Designing a minibinder against shikimate kinase

A phenylalanine, set in a helix among several glutamates, is the landmark of this site on shikimate kinase from Bacillota. Every structure and binding change described here is a computer prediction, and none has been measured.

Target sequence: MKELTKNIVLIGMPGCGKTTIGKKLSEILKCDFCDVDEYIVNSTGKSINEIFENGEEFFRDIESKSIKEVSSCIPKVISTGGGAIKRKQNIDSLKEKGTIFFINRPIEDICSDVDVKSRPLLKDGVGKIYKLYEERYDLYKNYCDYEIINTDIDKCINQILRYI

Starting binder, a helical chain of 71 residues: QRFLDPSEELSPEEVLAKFEEFLRYYAAQRAAAEGRPGEAEEYAQSPEIQSDAFDMFDAIYGEYERERARQ

Folding the sequences together gives this model.
């Protein structure tokens, strides 16, 4: 079995498959899997809701600290929240000992079953998701080492395994 | 006090409806925290607030999915 010299970091939009892919990778590679949001809950003893009651910047400060802690040791598979890329320092911490994979799942798969004709408010919600995707795509693309298109979980895993 | 109930299976339509509910809640909280509780609707239309709410909802939805997987 190949010895990992770096962490494997998964970034991408919410719902892109980071957790599913990350858990399967960690089982194959026989290393730990760390979901940063779950790490935050376990290390603080507070739910995500409790943390956000103190404001978004409070959560971001905890997130940055957690990313620095989680990324400091190798080897593990790390899944980040979709907004982790909002702070460049998070990317710097992750790249120091890790390889960053952008898991790009086509946005129509996220929104494909929505009946927009019967739900006007939901129609606006779908438009907001599309805007969010466009704004973040450039950040994910610019920050990652590799972009992986997720149309099939097993194919994504095989592609990632080829780069490590 | 969970926003999403792990005992409930949610359709994609229901997930988006829950996001819209969360966005209104989050916008009201942000407006109040900034001394502008009467401006919740304006906050909900802000791209910055929408982006932050979506990230928070993603964290909440991820917790919901992990909890359902344990059943």
């Amino acid at each position: 079995m190949k010895e990992l010299t770096k962490n494997i970091v998964l970034i991408g939009m919410p719902g892109c498959g980071k957790t599913t892919i990350g858990k399967k990778l960690s089982e194959i590679l026989k290393c730990d899997f760390c979901d940063v949001d779950e790490y935050i809950v376990n290390s603080t003893g507070k739910s995500i809701n409790e943390i956000f009651e103190n404001g978004e910047e409070f959560f971001r400060d905890i997130e940055s600290k957690s990313i620095k802690e989680v990324s400091s040791c190798i080897p593990k598979v790390i899944s980040t929240g979709g907004g982790a890329i909002k702070r460049k320092q998070n990317i710097d911490s992750l790249k120091e000992k890790g390889t960053i994979f952008f898991i790009n799942r086509p946005i129509e798969d996220i929104c494909s079953d929505v009946d927009v004709k019967s739900r006007p408010l939901l129609k606006d919600g779908v438009g907001k998701i599309y805007k969010l995707y466009e704004e973040r795509y450039d950040l994910y693309k610019n920050y990652c080492d590799y972009e992986i298109i997720n149309t099939d979980i097993d194919k994504c895993i095989n592609q990632i395994l080829r780069y490590i | 006090q969970r926003f999403l109930d792990p005992s409930e299976e949610l359709s994609p339509e229901e997930v988006l409806a829950k996001f819209e509910e969360f966005l209104r809640y989050y916008a009201a909280q942000r407006a109040a925290a900034e001394g502008r509780p009467g401006e919740a609707e304006e906050y909900a239309q802000s791209p910055e607030i929408q982006s932050d709410a979506f990230d928070m909802f993603d964290a909440i939805y991820g917790e919901y999915e992990r909890e359902r997987a344990r059943q």

Each round makes one replacement in the parent, the best binder so far.

Round 1. Q: Does A44R reduce the binder's predicted hold on the target? A: No, the modelled hold is about the same, and the parent stays. Neither alanine nor arginine at this helix 2 position makes a lasting target contact, so the added charge appears to have no partner.

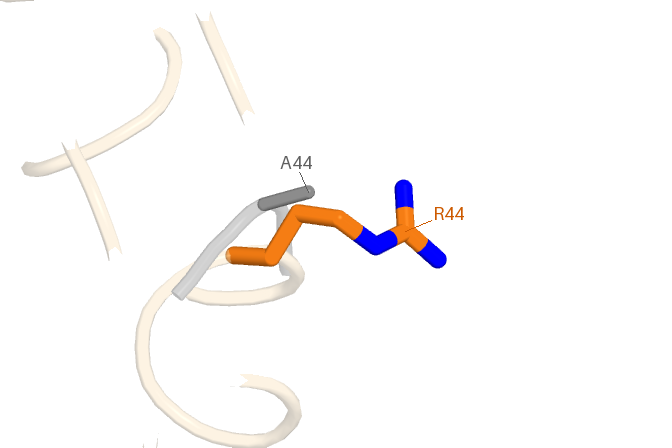
A44R, with the old side chain gray and the new one orange; target residues, blue in close-ups, are too distant to appear here. Throughout, dashed lines are the polar contacts of just the one model drawn; the text follows the consensus of the predictions, so the two can differ.

Round 2. Q: In predicted binding, is G62D an improvement or a regression? A: A regression, so glycine stays. Binder Gly62, in helix 3, has no steady contact, and the aspartate variant cannot be placed reliably on the target. There may be little room for a charged side chain, but the contacts do not show the cause.

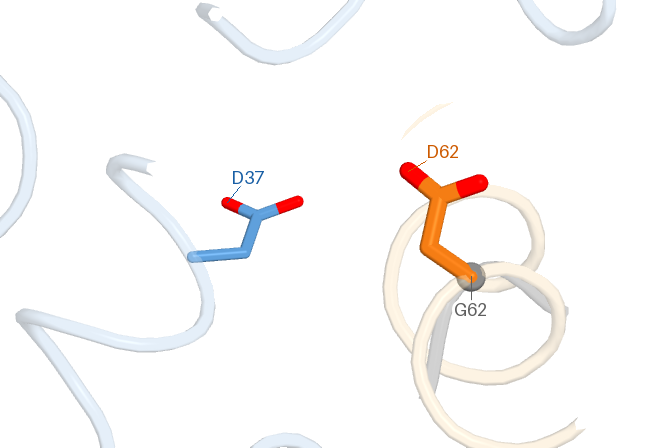
G62D laid onto the parent's pose, with target Asp37.

Round 3. Q: Is S51L predicted to strengthen or weaken binding? A: To strengthen it greatly, and this variant becomes the parent. In helix 3, binder Ser51 hydrogen-bonds to target Arg136, whereas leucine rests against both Arg136 and Leu132, suggesting that the spot suits a nonpolar group. The binder also shifts, bringing its Phe22, Tyr25 and Tyr26 onto target Phe52 while giving up some contacts, including the salt bridge from its Asp55 to target Arg60.

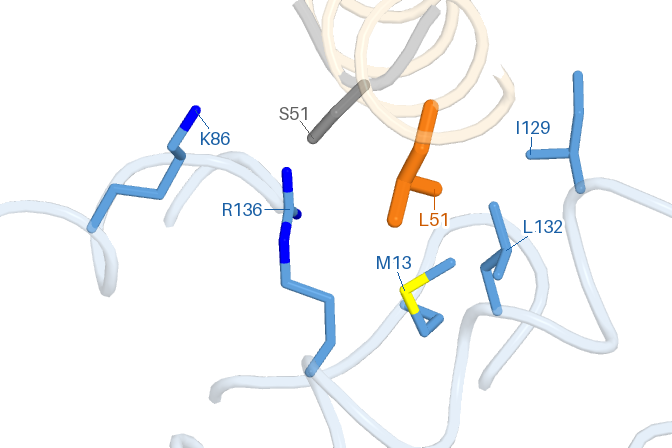
S51L with target Met13, Lys86, Ile129, Leu132 and Arg136.

Round 4. Q: Does Y26R loosen the modelled grip? A: Yes, the predicted grip is weaker, and tyrosine stays. Binder Tyr26, in helix 1, lies against target Phe52 and Glu56 and hydrogen-bonds to the latter. Arginine forms a salt bridge with that glutamate but leaves the phenylalanine, and binder Leu51 loses target Leu132. The charge pair apparently cannot make up for the ring's packing.

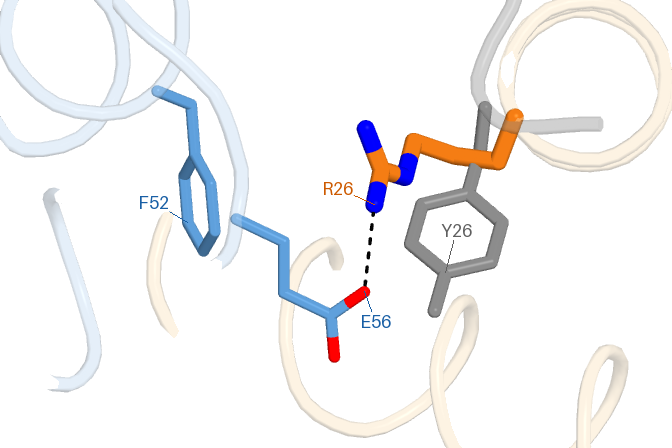
Y26R with target Phe52 and Glu56.

Round 5. Q: Is M56G a step forward or back in computed binding? A: A long step back, so methionine is kept. Binder Met56 reaches from helix 3 to target Phe52 and Phe59, while glycine only grazes Phe52. The pose moves, and binder Tyr25 and Tyr26 lose that ring too. The flexible, nonpolar methionine probably anchors the whole aromatic cluster.

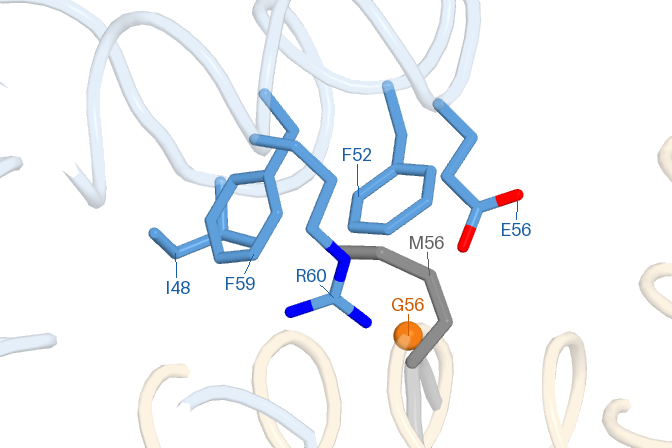
M56G with target Ile48, Phe52, Glu56, Phe59 and Arg60.

Round 6. Q: Is F54Y expected to strengthen or weaken binding? A: To weaken it sharply, leaving the parent unchanged. Binder Phe54, in helix 3, sits against target Leu121 and Ile129, but the tyrosine variant has no dependable pose. Tyrosine adds only a hydroxyl, which may be costly to bury among such greasy neighbours.

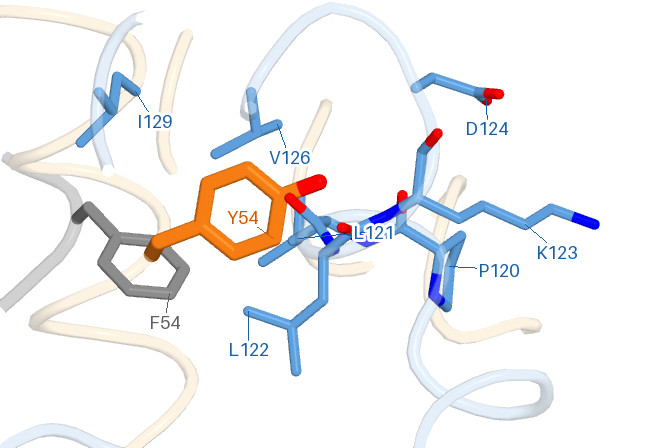
F54Y laid onto the parent's pose, with target residues including Leu121, Leu122, Val126 and Ile129.

Round 7. Q: Does Q50I reduce the predicted hold? A: No, the modelled hold becomes firmer, and the replacement is carried forward. Neither glutamine nor isoleucine at this helix 3 position touches the target consistently in this comparison, so the contacts leave the gain unexplained.

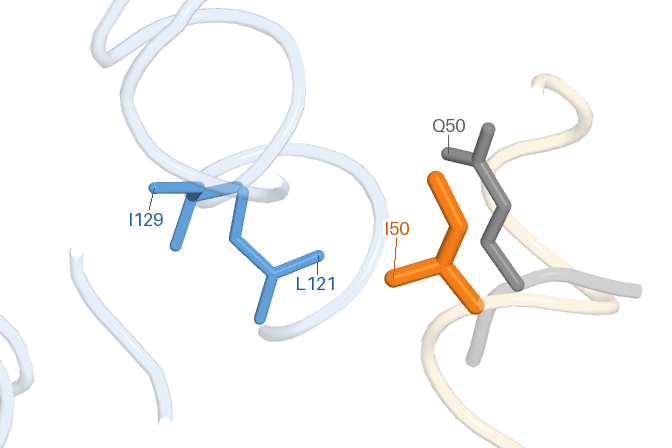
Q50I with target Leu121 and Ile129.

Round 8. Q: For modelled binding, is D55G an improvement or a regression? A: A large regression, so aspartate remains. Binder Asp55, in helix 3, lies against target Gly83 and forms a salt bridge with target Arg136. Glycine merely brushes target Pro14, and new contacts elsewhere do not compensate. Losing the charge pair is a likely cause, and glycine may also destabilize the helix.

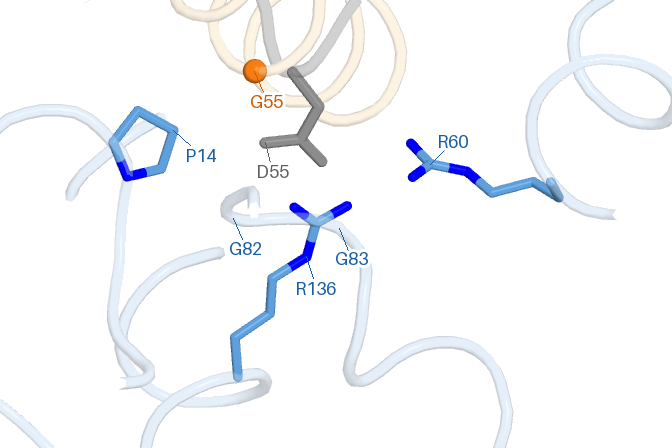
D55G with target Pro14, Arg60, Gly82, Gly83 and Arg136.

Round 9. Q: Is Y26F predicted to strengthen or weaken binding? A: To strengthen it, giving a new parent. Phenylalanine keeps the packing against target Phe52 and Glu56 but drops the hydrogen bond. Nearby, binder Gln29 now touches target Phe52 and hydrogen-bonds to the backbone of both target residues. Together with Y26R, this suggests that the ring matters more than a polar link from position 26.

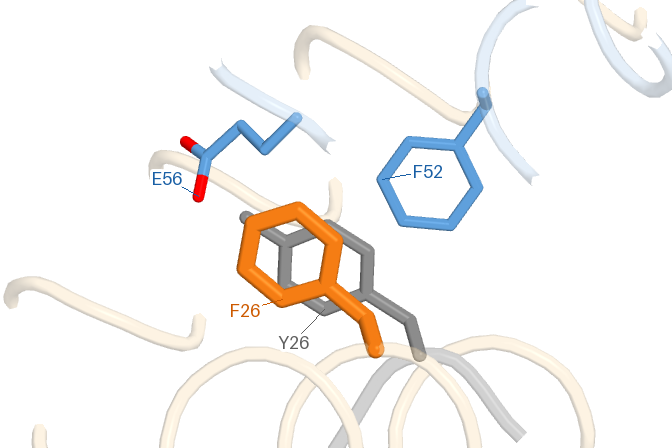
Y26F with target Phe52 and Glu56.

Round 10. Q: Does E63Q loosen the computed grip? A: No, it is predicted to change little, and the parent stays. Binder Glu63, in helix 3, touches target Val41, Ser47 and Ile48 and hydrogen-bonds to the Ile48 backbone. Glutamine keeps that bond and most of the packing, so the charge seems dispensable.

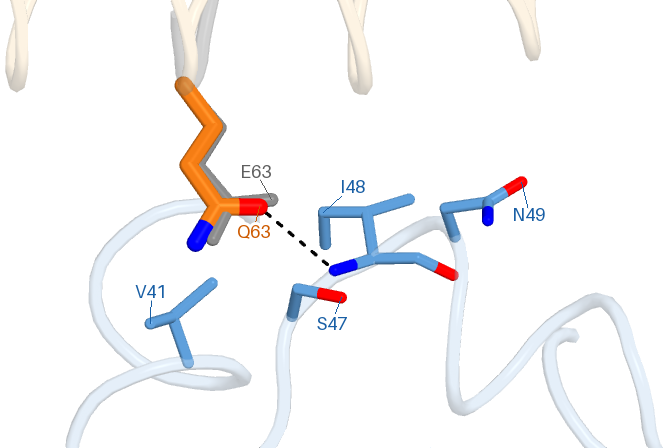
E63Q with target Val41, Ser47, Ile48 and Asn49.

Round 11. Q: Is L51I an improvement or a regression in predicted binding? A: Neither; it performs on par, and leucine is retained. Binder Leu51 now meets target Leu132, Tyr133 and Arg136. Isoleucine meets only the first of these, yet its similar nonpolar bulk appears to suffice.

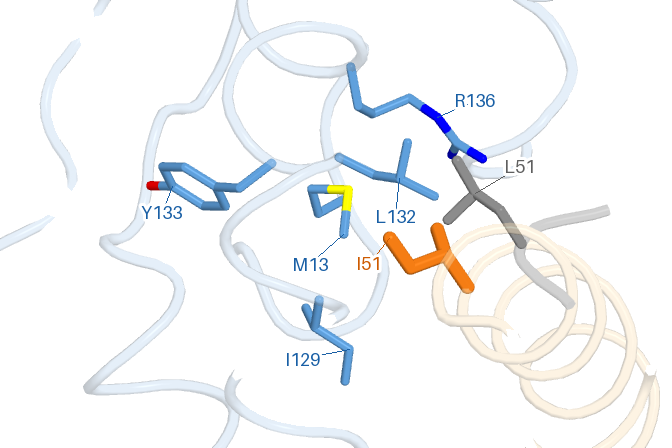
L51I with target Met13, Ile129, Leu132, Tyr133 and Arg136.

Round 12. Q: Is R30V expected to strengthen or weaken binding? A: To weaken it greatly, so arginine stays. Binder Arg30, in helix 1, forms a salt bridge with target Glu56, whereas the short, uncharged valine finds no steady partner. Binder Gln29 also loses its bonds to the target backbone, suggesting that the bridge holds this stretch of helix in place.

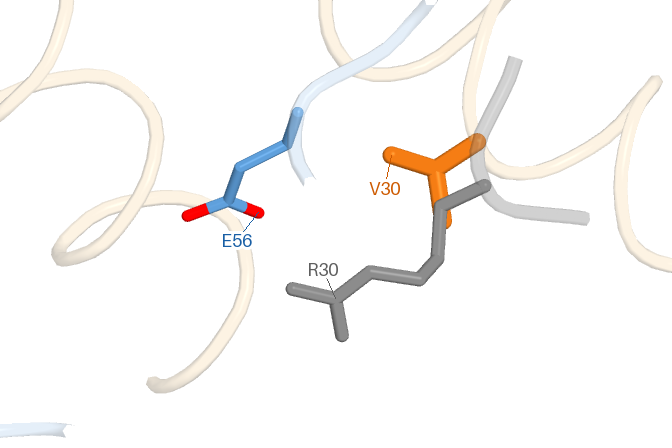
R30V with target Glu56.

Round 13. Q: Does L51V reduce the modelled hold? A: No, the predicted hold is much the same, and the parent is kept. Valine loses target Arg136 but still nestles against target Leu132 and Tyr133. A smaller hydrocarbon side chain seems adequate here.

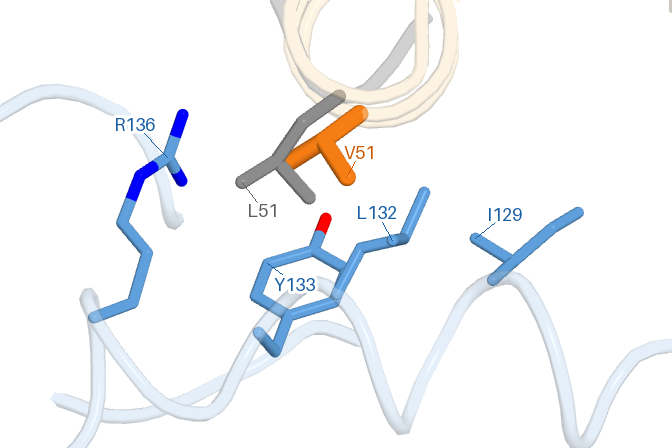
L51V with target Ile129, Leu132, Tyr133 and Arg136.

Round 14. Q: In computed binding, is E20Y a gain or a loss? A: Neither; it is about level with the parent, which stays. Binder Glu20, in helix 1, leans on target Leu121, while tyrosine makes no persistent contact. That touch probably contributes little.

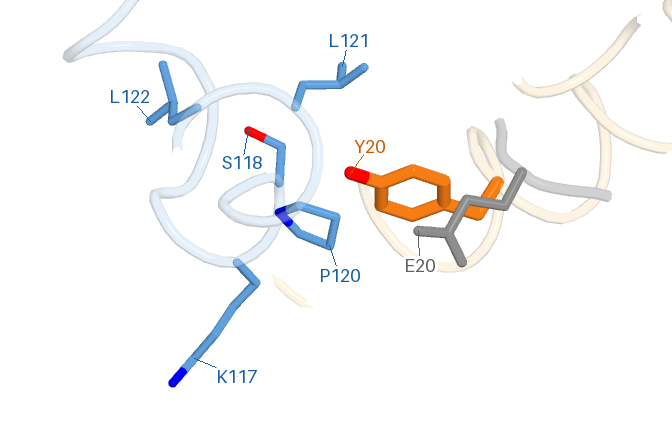
E20Y with target Lys117, Ser118, Pro120, Leu121 and Leu122.

Round 15. Q: Is L51T predicted to strengthen or weaken binding? A: To weaken it severely, so leucine remains. Threonine only skims target Leu132 and Arg136 and loses Tyr133, and the binder shifts. Threonine is shaped like the tolerated valine but carries a hydroxyl, as the poorly performing serine does, so polarity is a likelier problem than size.

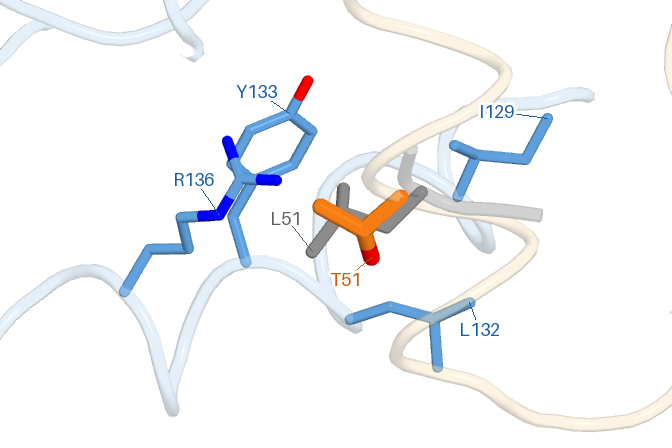
L51T with target Ile129, Leu132, Tyr133 and Arg136.

Round 16. Q: Does Q29M reduce the predicted hold? A: Yes, the modelled hold is far weaker, and glutamine stays. Methionine at this helix 1 position still touches target Phe52, but it lacks the amide that hydrogen-bonds to the backbone of target Phe52 and Glu56. Packing alone appears insufficient.

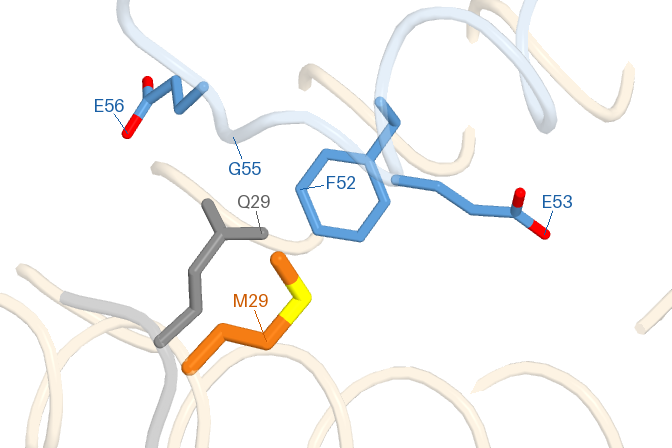
Q29M with target Phe52, Glu53, Gly55 and Glu56.

The best design overall is Y26F+Q50I+S51L, predicted to bind far better than the start, with a confidently modelled interface.

Final sequence: QRFLDPSEELSPEEVLAKFEEFLRYFAAQRAAAEGRPGEAEEYAQSPEIILDAFDMFDAIYGEYERERARQ

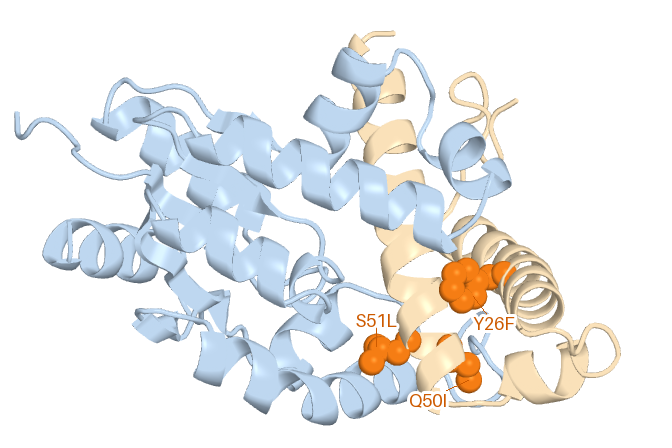
The final complex, with the target pale blue, the binder pale orange and the side chains of Y26F+Q50I+S51L as orange spheres.

The predictions favor a binder that surrounds target Phe52 with nonpolar side chains, notably phenylalanine at binder position 26 and methionine at 56. Beside them they favor specific polar partners: binder Gln29 for the target backbone and binder Arg30 for target Glu56.

Along the target helix running through Ile129 to Arg136, they favor leucine, isoleucine or valine at binder position 51, phenylalanine at 54, and aspartate at 55 to pair with the arginine. Isoleucine is also preferred to glutamine at 50, where it touches target Leu132 in the final model. Binder positions 20, 44 and 63 tolerate the replacements tried. The predictions argue against a hydroxyl at 51 or 54, glycine at 55 or 56, aspartate at 62, arginine at 26, and trading the polar groups at 29 or 30 for nonpolar ones.